The target was a TetR/AcrR family transcriptional regulator C-terminal domain-containing protein from Rhizobium leguminosarum.

Target sequence: MDPLETLVHVAPILLSMLLGDKAISLNRAAAADESGELGATIAAAGRDSVFPLIEKMIGRGLETAALAAPPAGVAAEWFLSLLIGDLQIRRVNRTLPEPSDENIRARAAAAMSAFGKLCGA

Starting minibinder: ELERLFEFIRRKARRALREGERIRDEAEDFIDSSSDGGDDDDAIEILIRLLFMLIEYFFKLLEDDEIVDAVERLEEERRKNSKKKKKKK

Folding the sequences together gives this model.
């Protein structure tokens, strides 16, 4: 399967996990931890573990499509920024209720569409 | 009480991180050894497997009852302490 098509399938799964009540509650605890250790541990276990894989998938997908896009690391940042936006912050701050499955899928689809345009597709 | 709850959550999270790092490192070694052939199908399948392994690991972390309980107690204690500080002042 095409790496970029795989990201289309992964995006709603990843967003659903990040915006779920359990993940948001853990992030609130991390924000309250003045030592910073819990936040650093969550980042290491989460984003720092997942980001390199997403970067590799994007890099392979861009090479296969012969797209004149930014370096894979920059493209991976764009992917995550478009997908997540400020939704985690709004969930943590209690200004956004848990989104429905339909809201998740719609957000992910819109993010992937925008990501494709940014990479010249 | 708050500091004890934070330390408990930190310990559980560090333990989970070490397991996640082991999974990530094993996966990266597999990718490096497999990618020399340049076959897109093989690379794609490996990346999909690795991504789902990490996603499953995060679900296991988030479903740990002791972590969930500690986080809930932490939030409750912070609310109690905020109200007590306002009343005492």

All structures here were computed, and every effect on binding is a prediction that no experiment has tested.

The first variant combined the binder substitutions Arg10Ile, Ile31Tyr, Leu54Arg and Glu75Met. Arg10, in helix 1, had formed a salt bridge with target Asp33, hydrogen-bonded to Ser35 and rested against Leu38. Leu54, in helix 2, had touched target Ser49, Val50 and Leu53, while Ile31 and Glu75 only grazed the target. The variant underperformed the starting design in silico and was discarded. No reliable binding arrangement emerged, and no single substitution could be blamed.

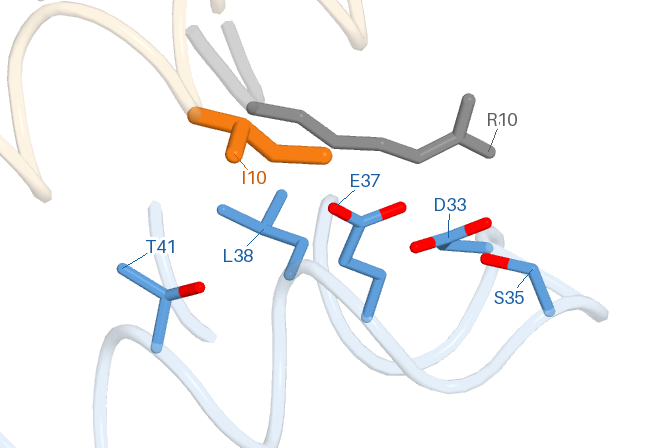
Arg10Ile, with the old side chain in gray, the new one in orange, and target Asp33, Ser35, Glu37, Leu38 and Thr41 in blue. These views use one predicted model apiece and draw its polar contacts as dashes; some don't hold up in repeat predictions, and the text doesn't count them.

Arg10Ile was then made alone, replacing the same partner of target Asp33, Ser35 and Leu38. It too underperformed, leaving the starting design as the incumbent, the best so far. Again the binder could not be placed with confidence. Isoleucine cannot make arginine's polar bonds, and in this background probably nothing compensated for their loss.

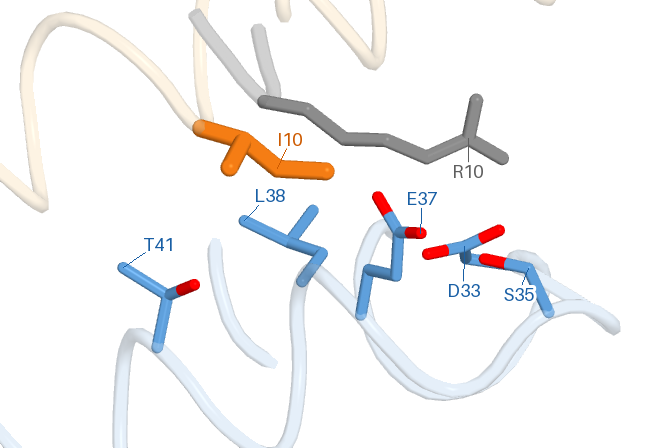
Arg10Ile beside target Asp33, Ser35 and Leu38.

Phe58Leu changed a helix 2 residue whose ring had lain against target Met17, Ala45, Gly46 and Val50. This variant outperformed the incumbent in silico and replaced it. Leu58 kept only the Met17 contact, but binder Ile55 now reached target Val10, and binder Val71 reached target Leu26. Binder Glu7 no longer sat near the like-charged target Glu37, and binder Leu62 left target Lys22. The smaller side chain may have let the helices settle more favorably.

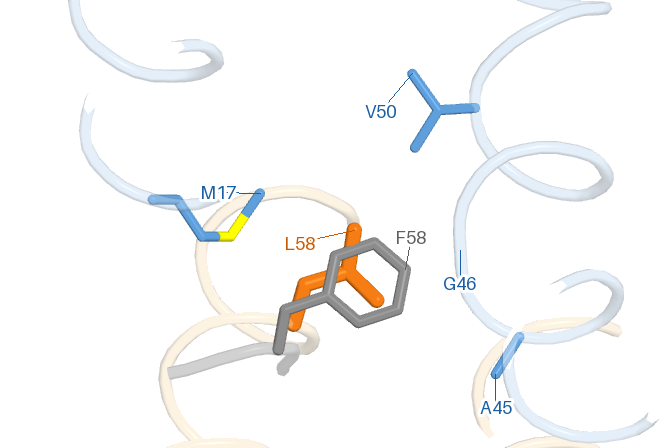
Phe58Leu with target Met17, Ala45, Gly46 and Val50.

Ile44Asp put a negative charge in helix 2, where isoleucine had touched target Pro3 and Arg60. It outperformed the incumbent in the calculations and was carried forward. Asp44 stayed against Pro3 and formed a salt bridge with Arg60, which also gained a backbone hydrogen bond from binder Asp40. A carboxylate was probably a better partner for this positive target residue than a hydrocarbon.

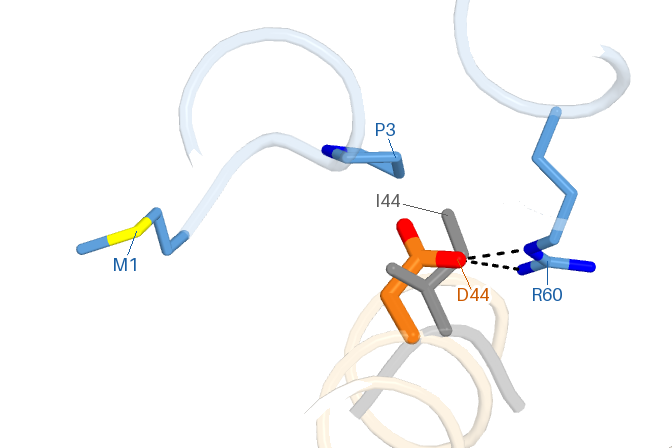
Ile44Asp with target Met1, Pro3 and Arg60.

Arg10Ile was tried in this updated binder, where the arginine bonded to target Asp33 and Ser35 and leaned on Glu37. The result underperformed in silico and was dropped. This time the model placed Ile10 against target Glu37 and Leu38, but that packing alone apparently did not repay the lost polar bonds.

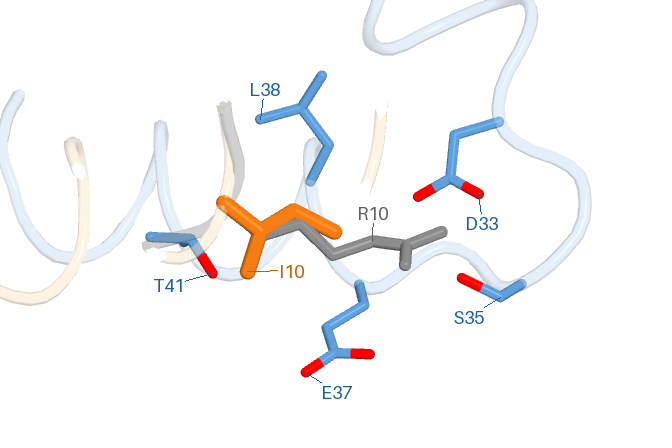
Arg10Ile near target Asp33, Ser35, Glu37 and Leu38.

Gly20Ile added a side chain to helix 1, where glycine had only brushed target Ser49. By outperforming the incumbent in silico, this variant took its place. Ile20 met target Ala45, and binder Glu75 gained a salt bridge with target Arg28. The added nonpolar contact may have helped, as may the removal of a flexible glycine from a helix.

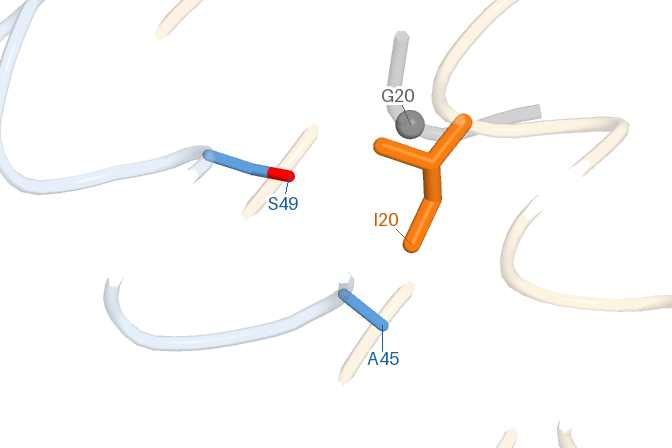
Gly20Ile with target Ala45 and Ser49.

Glu7Arg reversed the charge of a helix 1 residue that had no consistent target contact. The variant tied with the incumbent and was not kept. Arg7 found no partner either, which probably explained the indifference. The bridge from binder Glu75 to target Arg28 disappeared without evident cost.

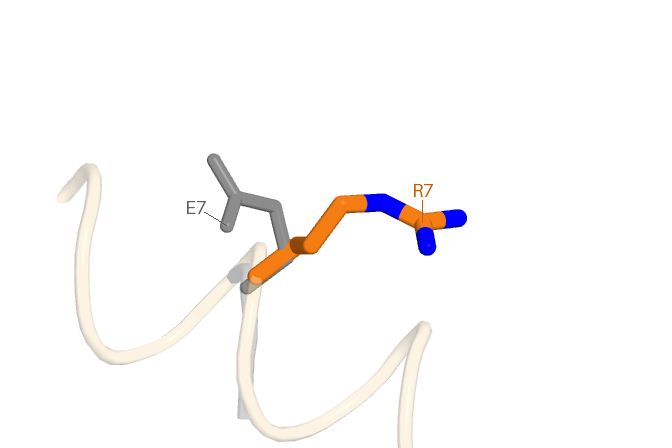
Glu7Arg, with no target residue close enough to draw.

Leu54Thr shortened a helix 2 side chain that by now rested only on target Ser49. Computed performance was about the same, so leucine stayed. Thr54 merely skimmed target Ser49, Val50 and Leu53, and the binder's Glu75 bridge was lost again. Neither that bridge nor the bulk of Leu54 seemed to contribute much.

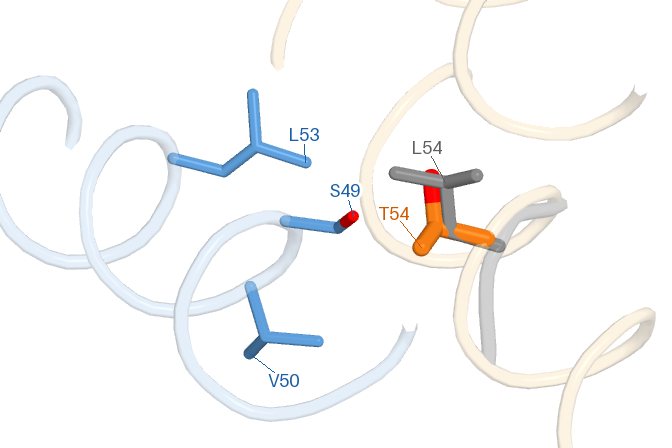
Leu54Thr with target Ser49, Val50 and Leu53.

In helix 1, Leu17His replaced a leucine lying across target Thr41, Ala44 and Ala45. It matched the incumbent in silico and was set aside. His17 gave up Thr41 but still covered both alanines, suggesting that a ring could serve about as well as an aliphatic chain on these small residues.

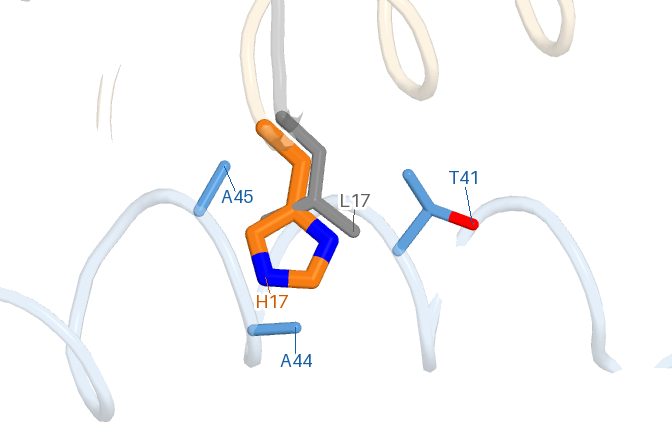
Leu17His with target Thr41, Ala44 and Ala45.

Arg73Lys altered a helix 3 position with no regular partner on the target. The prediction hardly moved, and the incumbent stood. Lys73 was equally unengaged, and preserving the charge presumably left little to change.

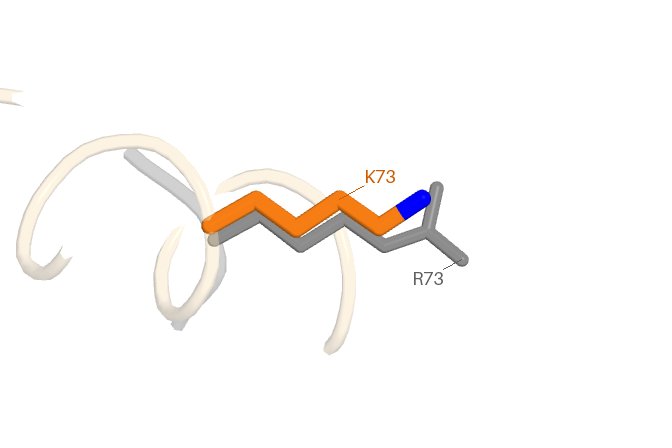
Arg73Lys, with no target residue in drawing range.

Ile48Val trimmed one carbon from a helix 2 residue touching target Thr6. The variant came out level with the incumbent and was not adopted. Valine still reached Thr6, so the extra carbon appeared dispensable.

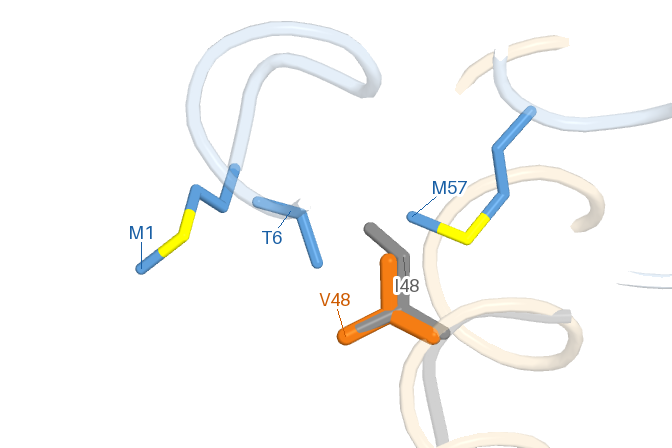
Ile48Val with target Met1, Thr6 and Met57.

Arg79Lys exchanged another helix 3 arginine that lacked a lasting target contact. It neither outperformed nor underperformed in silico, and arginine was retained. Lys79 made no stable contact either, consistent with a position that did little at the interface.

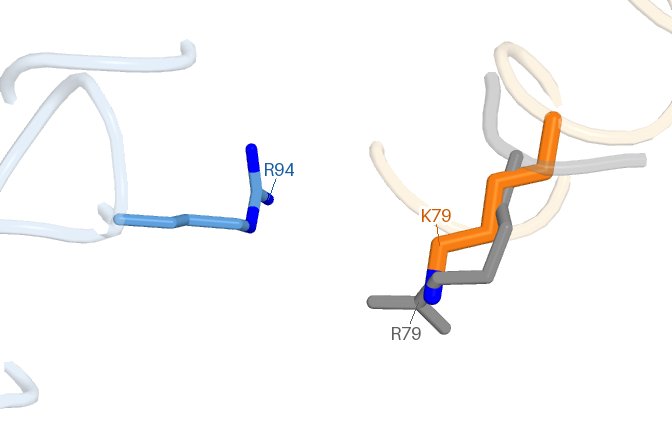
Arg79Lys with target Arg94.

Ile9Tyr introduced an aromatic ring where helix 1 had met target Leu38. The variant underperformed the incumbent in silico by a wide margin and was rejected. No trustworthy complex was obtained, so contacts could not explain the loss. One possibility was that the longer, hydroxyl-tipped side chain did not fit beside Leu38.

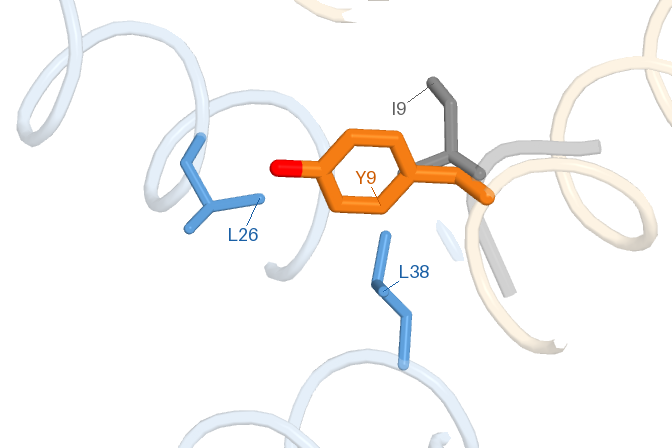
Ile9Tyr with target Leu26 and Leu38.

Leu54Asn placed a polar amide where leucine had touched target Ser49. This was another computed tie, and the incumbent remained. Asn54 only grazed target Ser49, Val50 and Leu53, while binder Leu58 picked up target Ala45 and binder Leu62 picked up target Leu26. As with threonine, the position seemed to tolerate a small, uncharged polar residue.

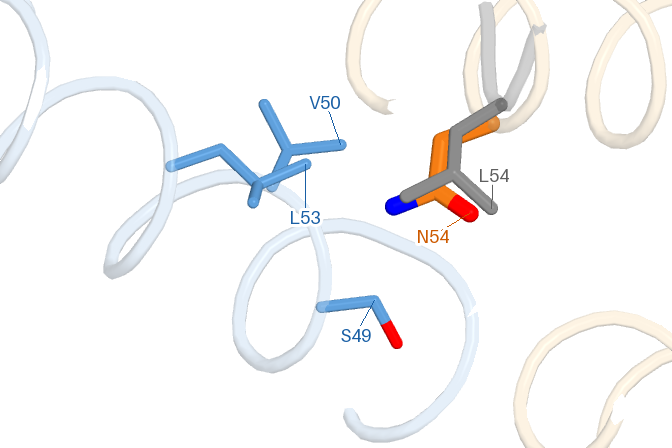
Leu54Asn with target Ser49, Val50 and Leu53.

The next variant combined Arg10Ile, Ala13Ile, Leu17His and Phe59Gln. In helix 1, Arg10 had bridged to target Asp33 and touched Glu37, Ala13 had met target Thr41, and Leu17 had covered target Thr41, Ala44 and Ala45. In helix 2, Phe59 had lain against target Ile13 and Met17. The combination outperformed the incumbent in silico, and all four substitutions were carried forward.

Ile10 now contacted target Glu37, Leu38 and Thr41, and binder Ile13 spanned target Leu26 and Thr41. His17 covered both target alanines and hydrogen-bonded to the backbone of Ala44, while Gln59 kept target Met17. Binder Phe6 traded target Ala32 for Leu38, binder Ile20 left target Ala45, and the binder's Glu75 bridge vanished.

Alone, Arg10Ile had underperformed in earlier backgrounds and Leu17His had made no difference. Because positions 10, 13 and 17 share a helical face, the new side chains may have formed a continuous surface that made the arginine unnecessary. Alternatively, gains from the other substitutions may simply have outweighed its loss. No variant isolated the source of the improvement.

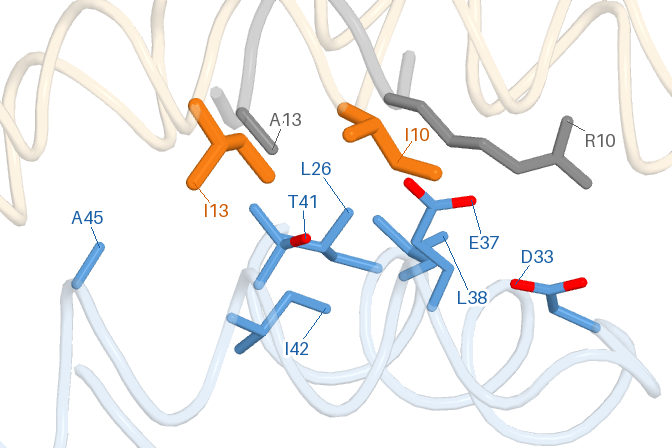
Arg10Ile and Ala13Ile with target Leu26, Asp33, Glu37, Leu38 and Thr41.

Ile48Ala removed most of the helix 2 side chain that touched target Thr6. It performed on a par with the new incumbent and was not kept. Even alanine reached Thr6, while binder Leu51 gained target Ile54 and binder Phe52 gained target His9 and Ile13. These neighbors may have made up for the missing bulk, which the valine variant had also suggested was unnecessary.

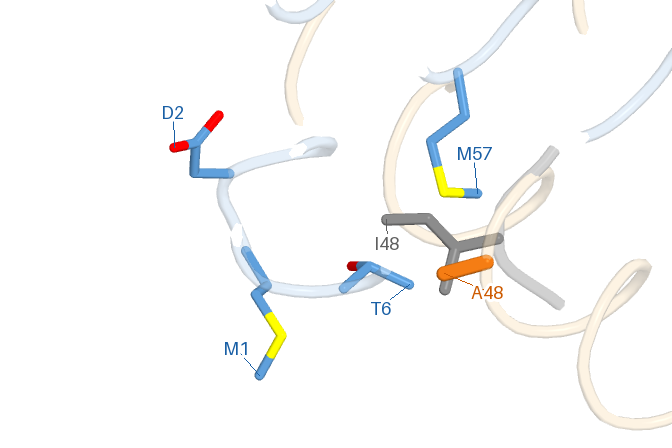
Ile48Ala with target Met1, Asp2, Thr6 and Met57.

Phe6Lys put a positive charge in helix 1, where the ring had rested on target Asp33 and Leu38. In silico the two designs were about equal, so phenylalanine stayed. Lys6 formed a salt bridge with Asp33 and a hydrogen bond to target Ser35, but both it and binder Ile9 lost touch with Leu38. The polar gains plausibly balanced the nonpolar losses.

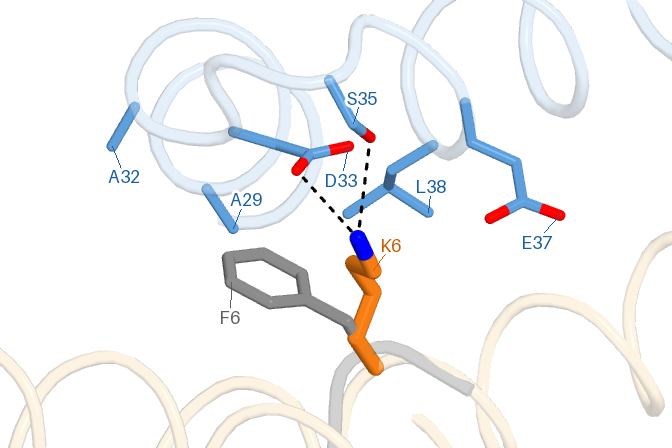
Phe6Lys with target Asp33, Ser35 and Leu38.

Lys88Ala removed a charge near the end of helix 3 that had no persistent target contact. The variant drew level with the incumbent without displacing it. Ala88 also stayed clear of the target. Binder Leu54 shifted from target Leu53 to Ser49 and Val50, a change with no obvious link to so distant a substitution.

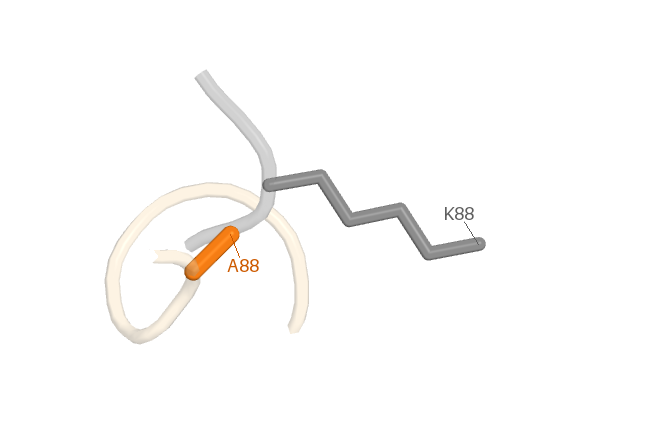
Lys88Ala, with no target residue near enough to show.

The best design overall carried Arg10Ile, Ala13Ile, Leu17His, Gly20Ile, Ile44Asp, Phe58Leu and Phe59Gln. It far outperformed the starting design in silico, and its interface was predicted with confidence.

Final sequence: ELERLFEFIIRKIRRAHREIERIRDEAEDFIDSSSDGGDDDDADEILIRLLFMLIEYLQKLLEDDEIVDAVERLEEERRKNSKKKKKKK

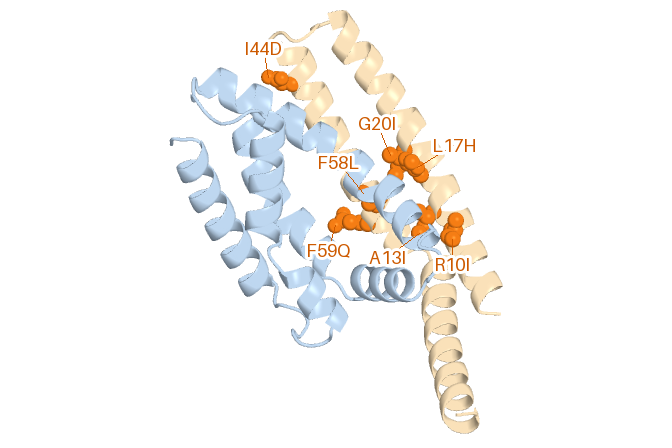
The final complex, with the target in pale blue, the binder in pale orange and side chains that differ from the start as orange spheres.

Against this target, the predictions favored a largely nonpolar interface with a few well-placed polar partners. On binder helix 1, that meant Phe6 and isoleucines at 9, 10 and 13 over the patch formed by target Leu26, Leu38 and Thr41. Alongside them, binder Arg14 paired with target Glu37, histidine or leucine at 17 covered target Ala44 and Ala45, and isoleucine was preferred to glycine at 20.

On helix 2, the models favored aspartate at 44 opposite target Arg60, and leucine over phenylalanine at 58 beside target Met17. Binder Leu47, Leu50 and Leu51 gathered around target Leu53, binder Phe52 met target Thr6 and Val10, and binder Leu62 met target Met17, Lys22 and Ala23. Helix 3 laid Val68, Val71, Leu74 and Arg78 along the target from Lys22 to Ala32. These supporting residues were never varied, so their preferences remained unknown.

Smaller side chains at 48 and 54, lysine at 6, and the changes at 7, 73, 79 and 88 made little predicted difference. The predictions argued against removing Arg10 without compensating changes, and most strongly against tyrosine at position 9.